# Mutations in a minibinder against ribonuclease P protein component 1

A helical glutamate, flanked by an arginine and a run of hydrophobic loop residues, marked the site addressed on ribonuclease P protein component 1 from the DPANN group. The binder was a helical miniprotein of 69 residues. All structures and binding effects were computed, and experiments would be needed to confirm them.

Target sequence: MDARRALLIGKRVRVIASKNISLTGISGVVEDETRNTLLIRTGKEIKKVPKKQCTFEFEIGEEKVTIRGDEIQKRPEERVGMKIK

Starting binder: SNYRMRARARELRRGIIEEGPERVQILYLSILRIVRKYSDDADDISGLPPSAFAEVERLADEAISIINQ

Co-folded model of the target and the binder:
Amino acid sequence: MDARRALLIGKRVRVIASKNISLTGISGVVEDETRNTLLIRTGKEIKKVPKKQCTFEFEIGEEKVTIRGDEIQKRPEERVGMKIK
Amino acid sequence: SNYRMRARARELRRGIIEEGPERVQILYLSILRIVRKYSDDADDISGLPPSAFAEVERLADEAISIINQ
């Protein structure tokens, strides 16, 4: 399955690289997704992390998948490959 | 209203986060796709025609029913 076309809400994520170094190391569970951001729950708080210029590691199933934020710069309803009834 | 829909959206996302059924994910995406036809803001349903609003409500009701099983 192409992780770039999966719904990311609920997946564990880590920011493994970013042009804004203060974002590197943020990890948690994706709470929400917009075109330009992931909202990542990091324990007690939610961080709004821009997709652009960040590289993410997601846990999808038992696999860790690295995805650049510019590869997922779309609204989830436009990017995800799940069928709509 | 926007308040009711925002509350339902949070419930759906929580259901997905708790590893809810794939069906809930499909319904959530379906709702987003409908709303986006009439608004750039996925939380803004004020511009939906009555038939689209009714369809969003049916999809949300189905998803919440599944979550609460």
């Amino acid at each position: 399955m192409d992780a770039r076309r999966a719904l990311l809400i609920g997946k564990r994520v880590r920011v493994i690289a970013s042009k804004n170094i203060s974002l590197t190391g943020i990890s948690g569970v994706v709470e929400d997704e917009t075109r330009n951001t992931l909202l990542i729950r990091t324990g007690k708080e939610i961080k709004k992390v821009p997709k652009k210029q960040c590289t993410f590691e997601f846990e999808i199933g038992e696999e860790k998948v690295t995805i650049r934020g510019d590869e997922i710069q779309k609204r989830p309803e436009e990017r995800v490959g799940m069928k709509i009834k | 209203s926007n308040y009711r829909m925002r509350a339902r959206a949070r419930e759906l996302r929580r259901g997905i986060i708790e590893e809810g059924p794939e069906r809930v994910q499909i319904l959530y995406l379906s709702i987003l796709r409908i709303v986006r036809k009439y608004s750039d803001d996925a939380d803004d349903i004020s511009g939906l025609p009555p038939s689209a609003f009714a369809e969003v409500e049916r999809l949300a009701d189905e998803a919440i029913s599944i979550i609460n099983q």

Binder helix 2 faced that glutamate, target E77, along with target R75, V80, M82 and I84. Helix 1 lay across target L7, I9, G10, E31 and D32. Each mutant was built from and compared with the template, meaning the best design at that point.

## The contact faces of helices 1 and 2

R33F replaced a binder arginine that hydrogen-bonded to the backbone of target E77 and V80 and rested against E77 and I84. The mutant was predicted to bind less avidly than the template. No reliable pose emerged, so the loss of those hydrogen bonds was only a possible contributor.

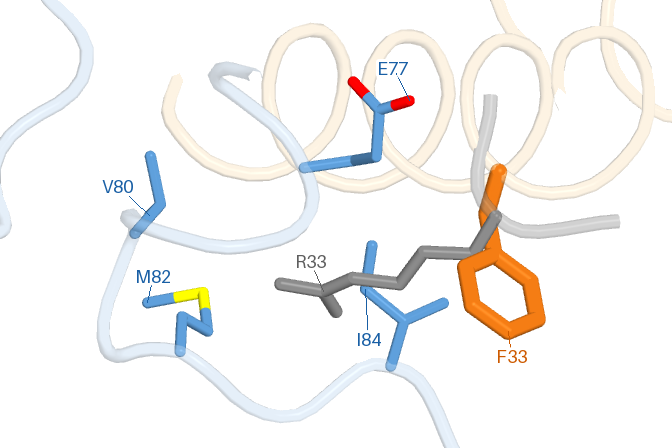
R33F, with the old side chain in gray, the new one in orange and target E77, V80, M82 and I84 in blue. Only one of the repeated predictions is pictured each time, with dashes for its possible hydrogen bonds; a bond that most other predictions lack is treated as absent in the text.

Binder Q25 lay against target L7 and M82. When Q25F was introduced, predicted binding declined. The complex could not be modelled with confidence, but a rigid ring may have suited this space less well than a flexible glutamine, despite the hydrophobic neighbors.

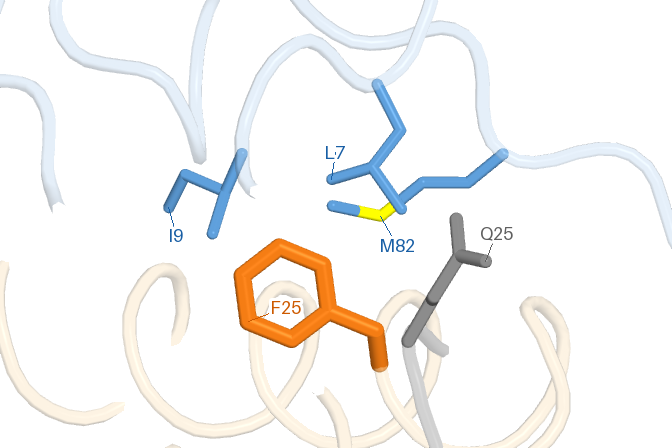
Q25F beside target L7, I9 and M82.

R13N shortened a helix 1 arginine that touched target I9 and formed a salt bridge with target D32. The computed result was a probable impairment. The binding mode became uncertain, plausibly because asparagine lacks both the charge to pair with the aspartate and the long aliphatic stem to cover the isoleucine.

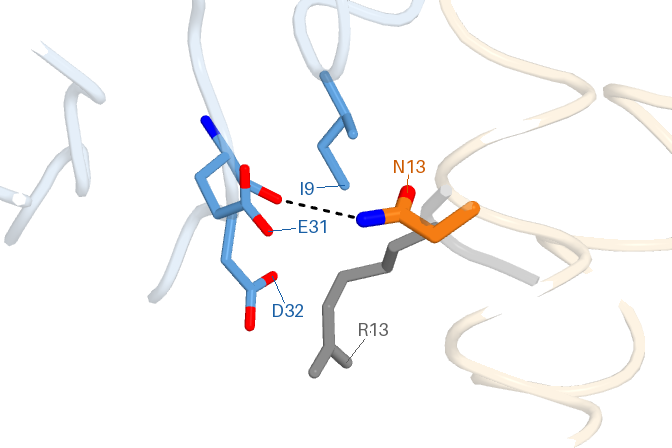
R13N beside target I9, E31 and D32.

E22Y and R33N were made together, where binder E22 grazed target M82 and binder R33 bonded to the backbone of target E77 and V80. The pair rendered the binder less potent in predicted binding. No dependable pose was found. Asparagine may have been too short to reach the target backbone, although the two effects could not be separated.

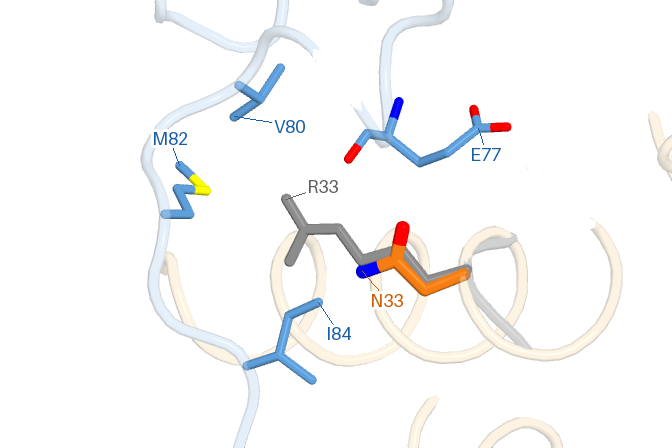
R33N, with the mutant laid onto the earlier pose, near target E77, V80, M82 and I84.

R36V removed a binder arginine with mixed surroundings: it formed a salt bridge with target E77 but also pressed against the like-charged target R75. This mutant was expected to bind less avidly than the template. Its placement was unresolved. Valine would remove attraction and repulsion alike, and its branched side chain is a modest helix former.

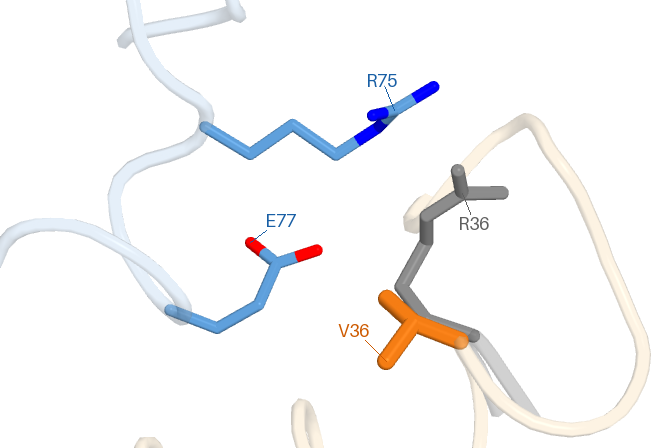
R36V, with the mutant laid onto the earlier pose, near target R75 and E77.

Binder L29 nestled among target E77, V80 and M82. With L29D in the template, modelled binding weakened. No trustworthy complex resulted, probably because aspartate gave up nonpolar contact and brought a negative charge close to the target glutamate.

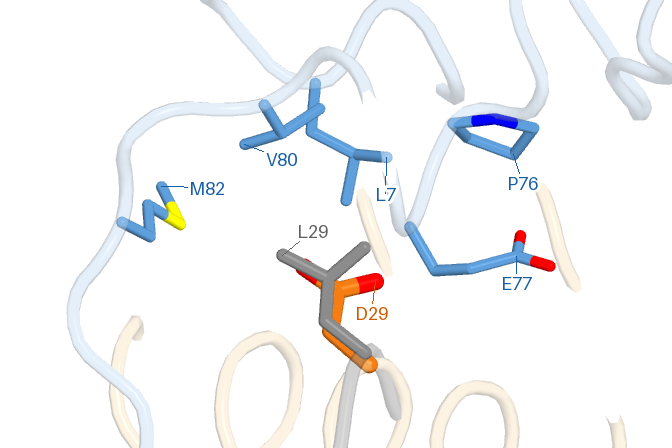
L29D, with the mutant laid onto the earlier pose, near target L7, P76, E77, V80 and M82.

R33Y put tyrosine in place of the binder arginine that engaged target E77, V80 and I84. The prediction was a probable wash, and the template was kept. The tyrosine only brushed target E77, and binder R13 and I17 lost contact with target I9. The arginine's hydrogen bonds thus appeared dispensable in this case, and the contacts did not explain why tyrosine fared better than phenylalanine.

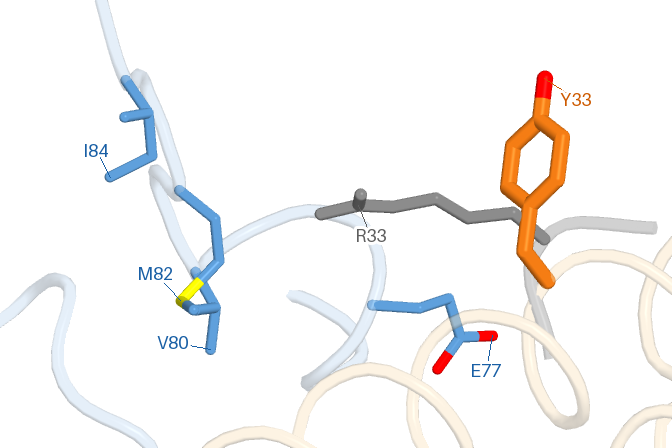
R33Y beside target E77, V80, M82 and I84.

Y28N removed a helix 2 ring that leaned on target I9. The mutation left the binder with lower predicted binding potency. The mutant could not be placed reliably, and a small polar amide was presumably a poor cover for the isoleucine.

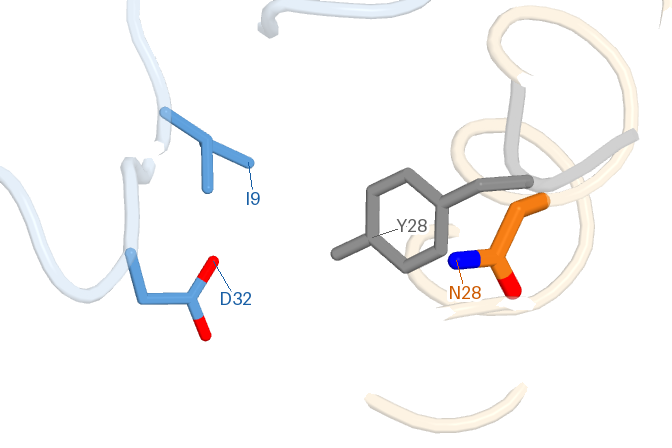
Y28N beside target I9 and D32.

Q25K and R36S jointly altered the binder glutamine next to target L7 and M82 and the binder arginine next to target R75 and E77. The double mutant was predicted to bind less avidly than the template. Its pose was uncertain, and neither the new charge at position 25 nor the shortening at position 36 could be singled out.

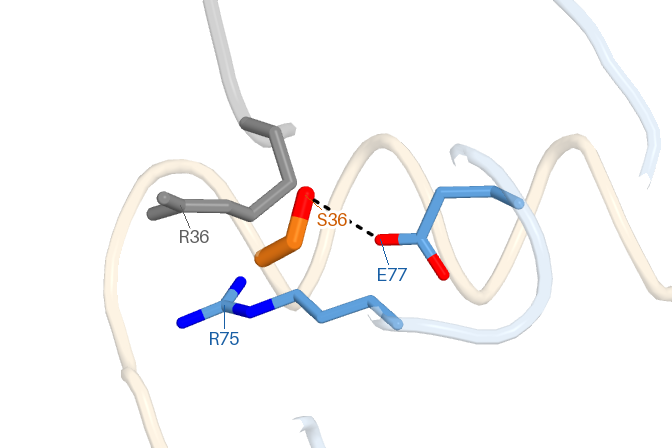
R36S beside target R75 and E77.

R36G and L59K combined removal of that same arginine side chain with a mutation at a helix 3 leucine that had no stable target contact. When both were introduced, predicted binding improved greatly, and this mutant became the template. The backbone of binder G36 hydrogen-bonded to target R75, while binder K59 made no lasting contact. Glycine may have relieved repulsion and let the target arginine approach the main chain in a way that valine or serine would not. L59K was never tested alone, however, so the gain belonged to the pair.

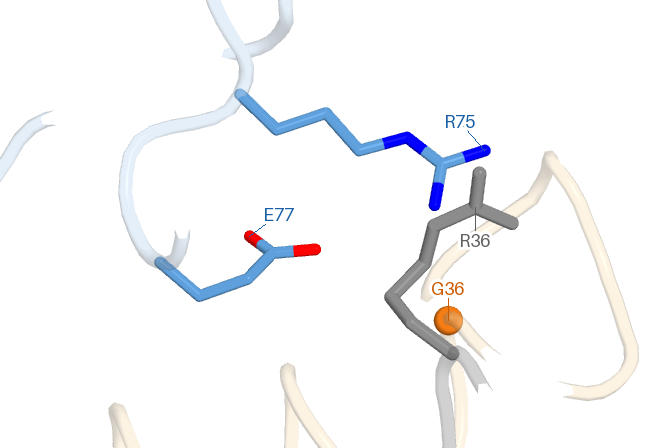
R36G beside target R75 and E77.

## The periphery and the helix 2 face

E19H changed a binder loop glutamate that had no persistent contact with the target. The computed outcome was probably neutral, and the mutation was not retained. Histidine also stayed out of the interface, consistent with a position that mattered little to recognition.

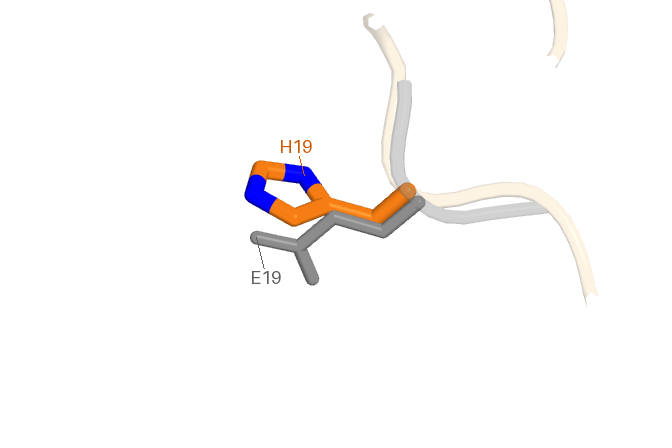
E19H, with no target residue close enough to be drawn.

L12I exchanged a helix 1 leucine, also without stable target contact, for its isomer. It rendered the binder more potent in predicted binding and was carried forward. Isoleucine gained no steady contact, so the interface offered no explanation, though a subtle change in the binder's own packing was possible.

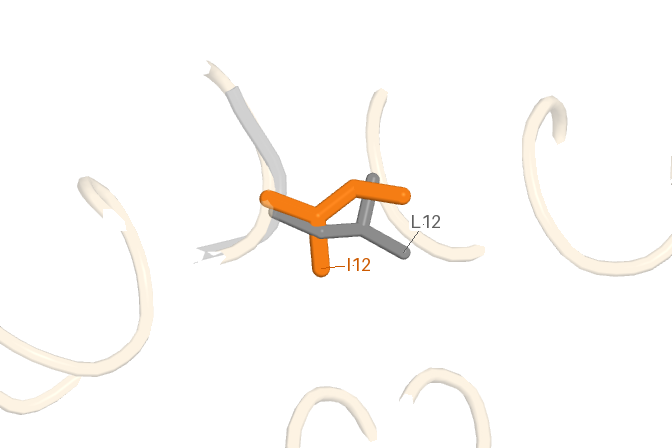
L12I, with no target residue near enough to show.

R33W and S39Y were made in a template where binder R33 touched target E77 and bonded to its backbone, and binder loop residue S39 skimmed target R75. The mutant was expected to bind less avidly. Binder W33 kept the backbone bond and touched target E77 and E78, while Y39 still only skimmed the target arginine. These contacts did not account for the decline or assign it to either mutation.

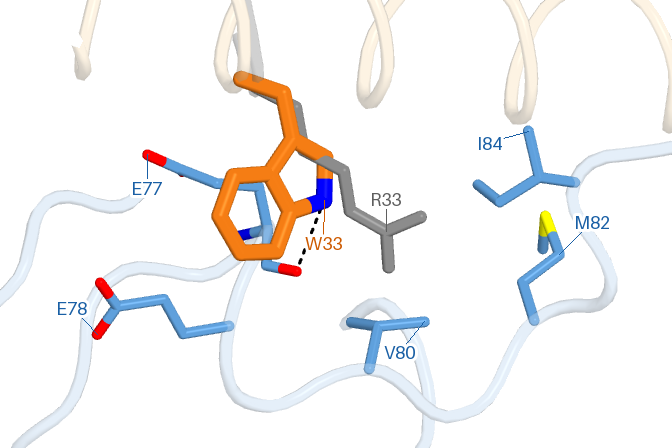
R33W beside target E77, E78, V80, M82 and I84.

Binder Q25 still lay against target L7 and M82. When Q25F was introduced into this template, computed binding declined. The ring kept target L7 but traded M82 for V80, and binder I16 lost its contact with target L7. The added bulk may have disturbed the way the two helices shared that leucine.

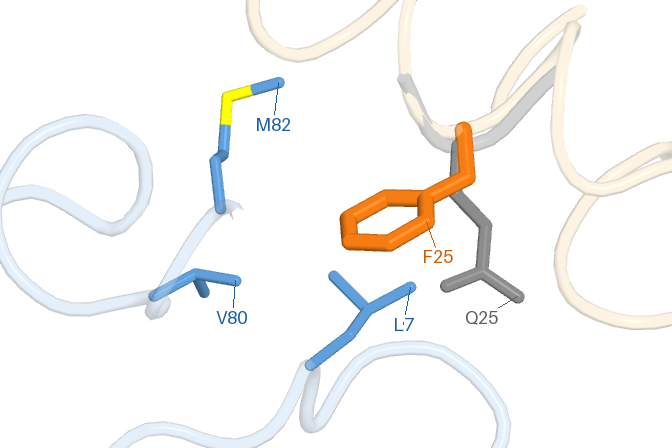
Q25F beside target L7, V80 and M82.

M5F replaced a methionine early in binder helix 1 that did not steadily touch the target. The prediction was a probable improvement, and the mutant became the template. Phenylalanine made no lasting target contact either, so any benefit was presumably indirect, perhaps through the binder's fold.

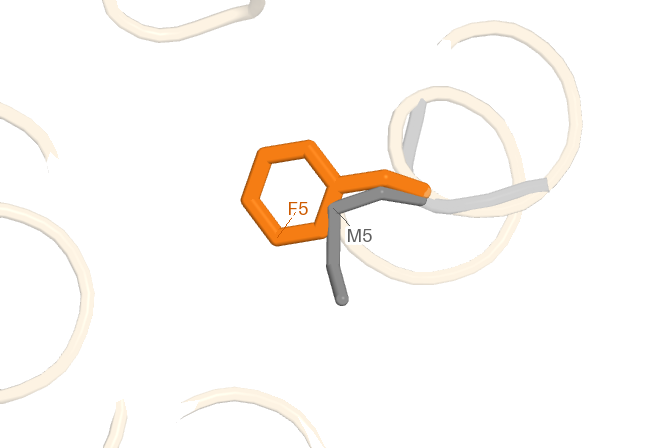
M5F, with no target residue within drawing range.

## Around target I9 and the acidic strand

I17R and Q25G changed binder I17, which covered target I9, G10 and E31, and binder Q25, which met target L7 and M82. Together they made the binder less potent in modelled binding. Binder R17 kept those neighbors and added a salt bridge to target E31, whereas binder G25 scarcely reached target L7.

Elsewhere, binder I26 gained contact with target K85 and binder L32 with target P76, while binder D43 came near the like-charged target D32. Binder E22 lost target M82, and binder L29 and R33 lost target I84. The new salt bridge apparently did not offset the other changes, although neither mutation could be blamed alone.

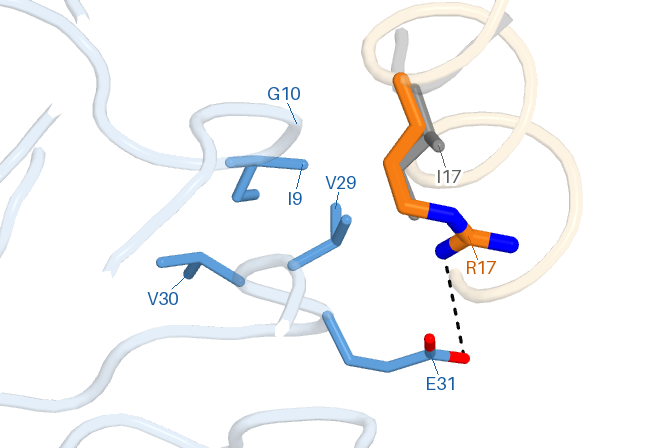
I17R beside target I9, G10, V29, V30 and E31.

I17F and S30V replaced the same binder isoleucine and a helix 2 serine that lightly touched target I84 and K85. This mutant was predicted to bind far less avidly than the template. No credible pose was obtained. The ring may have been too large for the surface over target G10, but a cost from the valine could not be excluded.

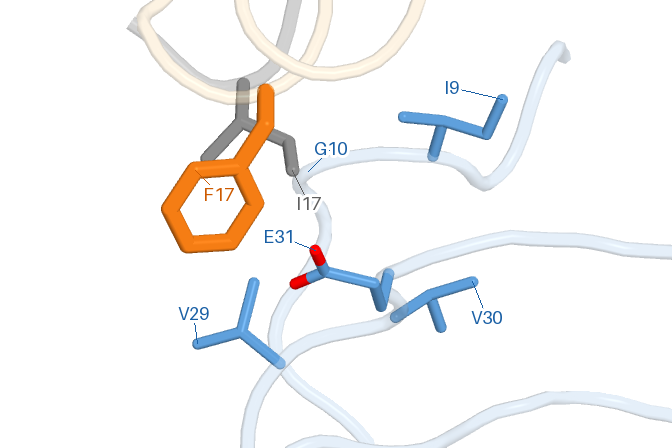
I17F beside target I9, G10, V29, V30 and E31.

Binder R13 still touched target I9 and paired with target D32. When R13A was introduced, predicted binding fell sharply. As with asparagine at this position, the binder had no well-defined placement. The two single mutants together suggested that the arginine's charge and reach helped anchor helix 1.

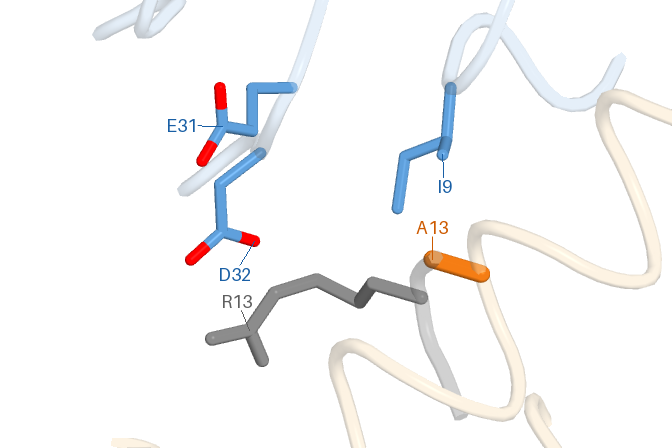
R13A beside target I9, E31 and D32.

L29W and L32H altered two helix 2 leucines, the first surrounded by target P76, E77, V80, M82 and I84 and the second adjoining target E77. The computed result was a probable impairment, and a large one. The pose shifted, with binder W29 touching target I9, P76, E77 and I84 but no longer V80 or M82. Binder H32 hydrogen-bonded to target D32 and the backbone of target E33.

Binder R13 gained contact with target E31, including a backbone hydrogen bond, and binder R10 approached the like-charged target R41. Binder I16, I17 and Q25 lost target I9, E31 and L7, respectively. The two larger side chains probably displaced the binder, and the new polar bonds seemed a poor exchange for the original fit.

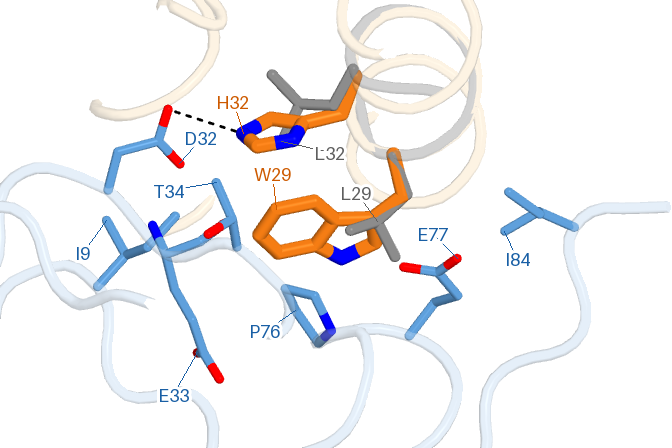
L29W and L32H, with the old binder laid onto the new pose, near target I9, D32, E33, T34, P76, E77 and I84.

## The whole interface

The best design carried M5F, L12I, R36G and L59K. It was predicted to bind far better than the starting binder, with a confidently modelled interface.

Final binder: SNYRFRARAREIRRGIIEEGPERVQILYLSILRIVGKYSDDADDISGLPPSAFAEVERKADEAISIINQ

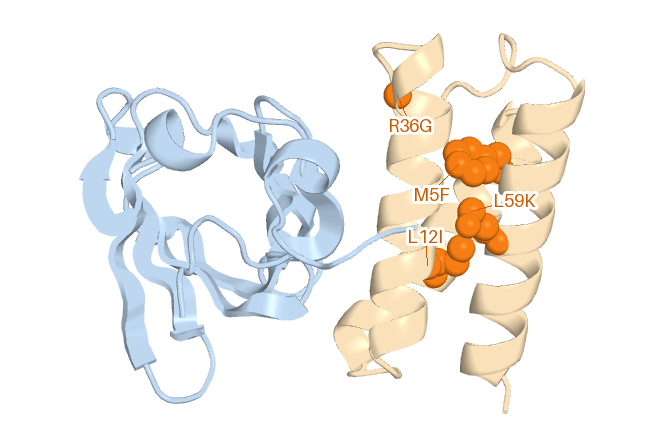
The final complex, with the target in pale blue, the binder in pale orange and side chains that differ from the start as orange spheres.

On binder helix 1, the predictions favored arginine at position 13 to pair with target D32, with isoleucines retained at 16 and 17 over the patch around target I9. On helix 2, they favored glutamine at 25 against target L7 and M82, tyrosine at 28 against target I9, and leucines at 29 and 32 beside target E77. Binder position 33 was served by arginine bonded to the target backbone, and only tyrosine matched it among the replacements tried.

Opposite target R75, the favored design offered a glycine backbone at binder position 36, introduced together with K59, and a salt bridge from binder D40. Away from the interface, the predictions preferred phenylalanine at 5 and isoleucine at 12. They argued against shortening binder R13 or Y28, and against aspartate at 29, phenylalanine at 25 or 33, and valine at 36. On the evidence of double mutants only, they also disfavored bulky rings at 17, 29 and 32, pointing instead to aliphatic side chains of moderate size across the hydrophobic center of the site.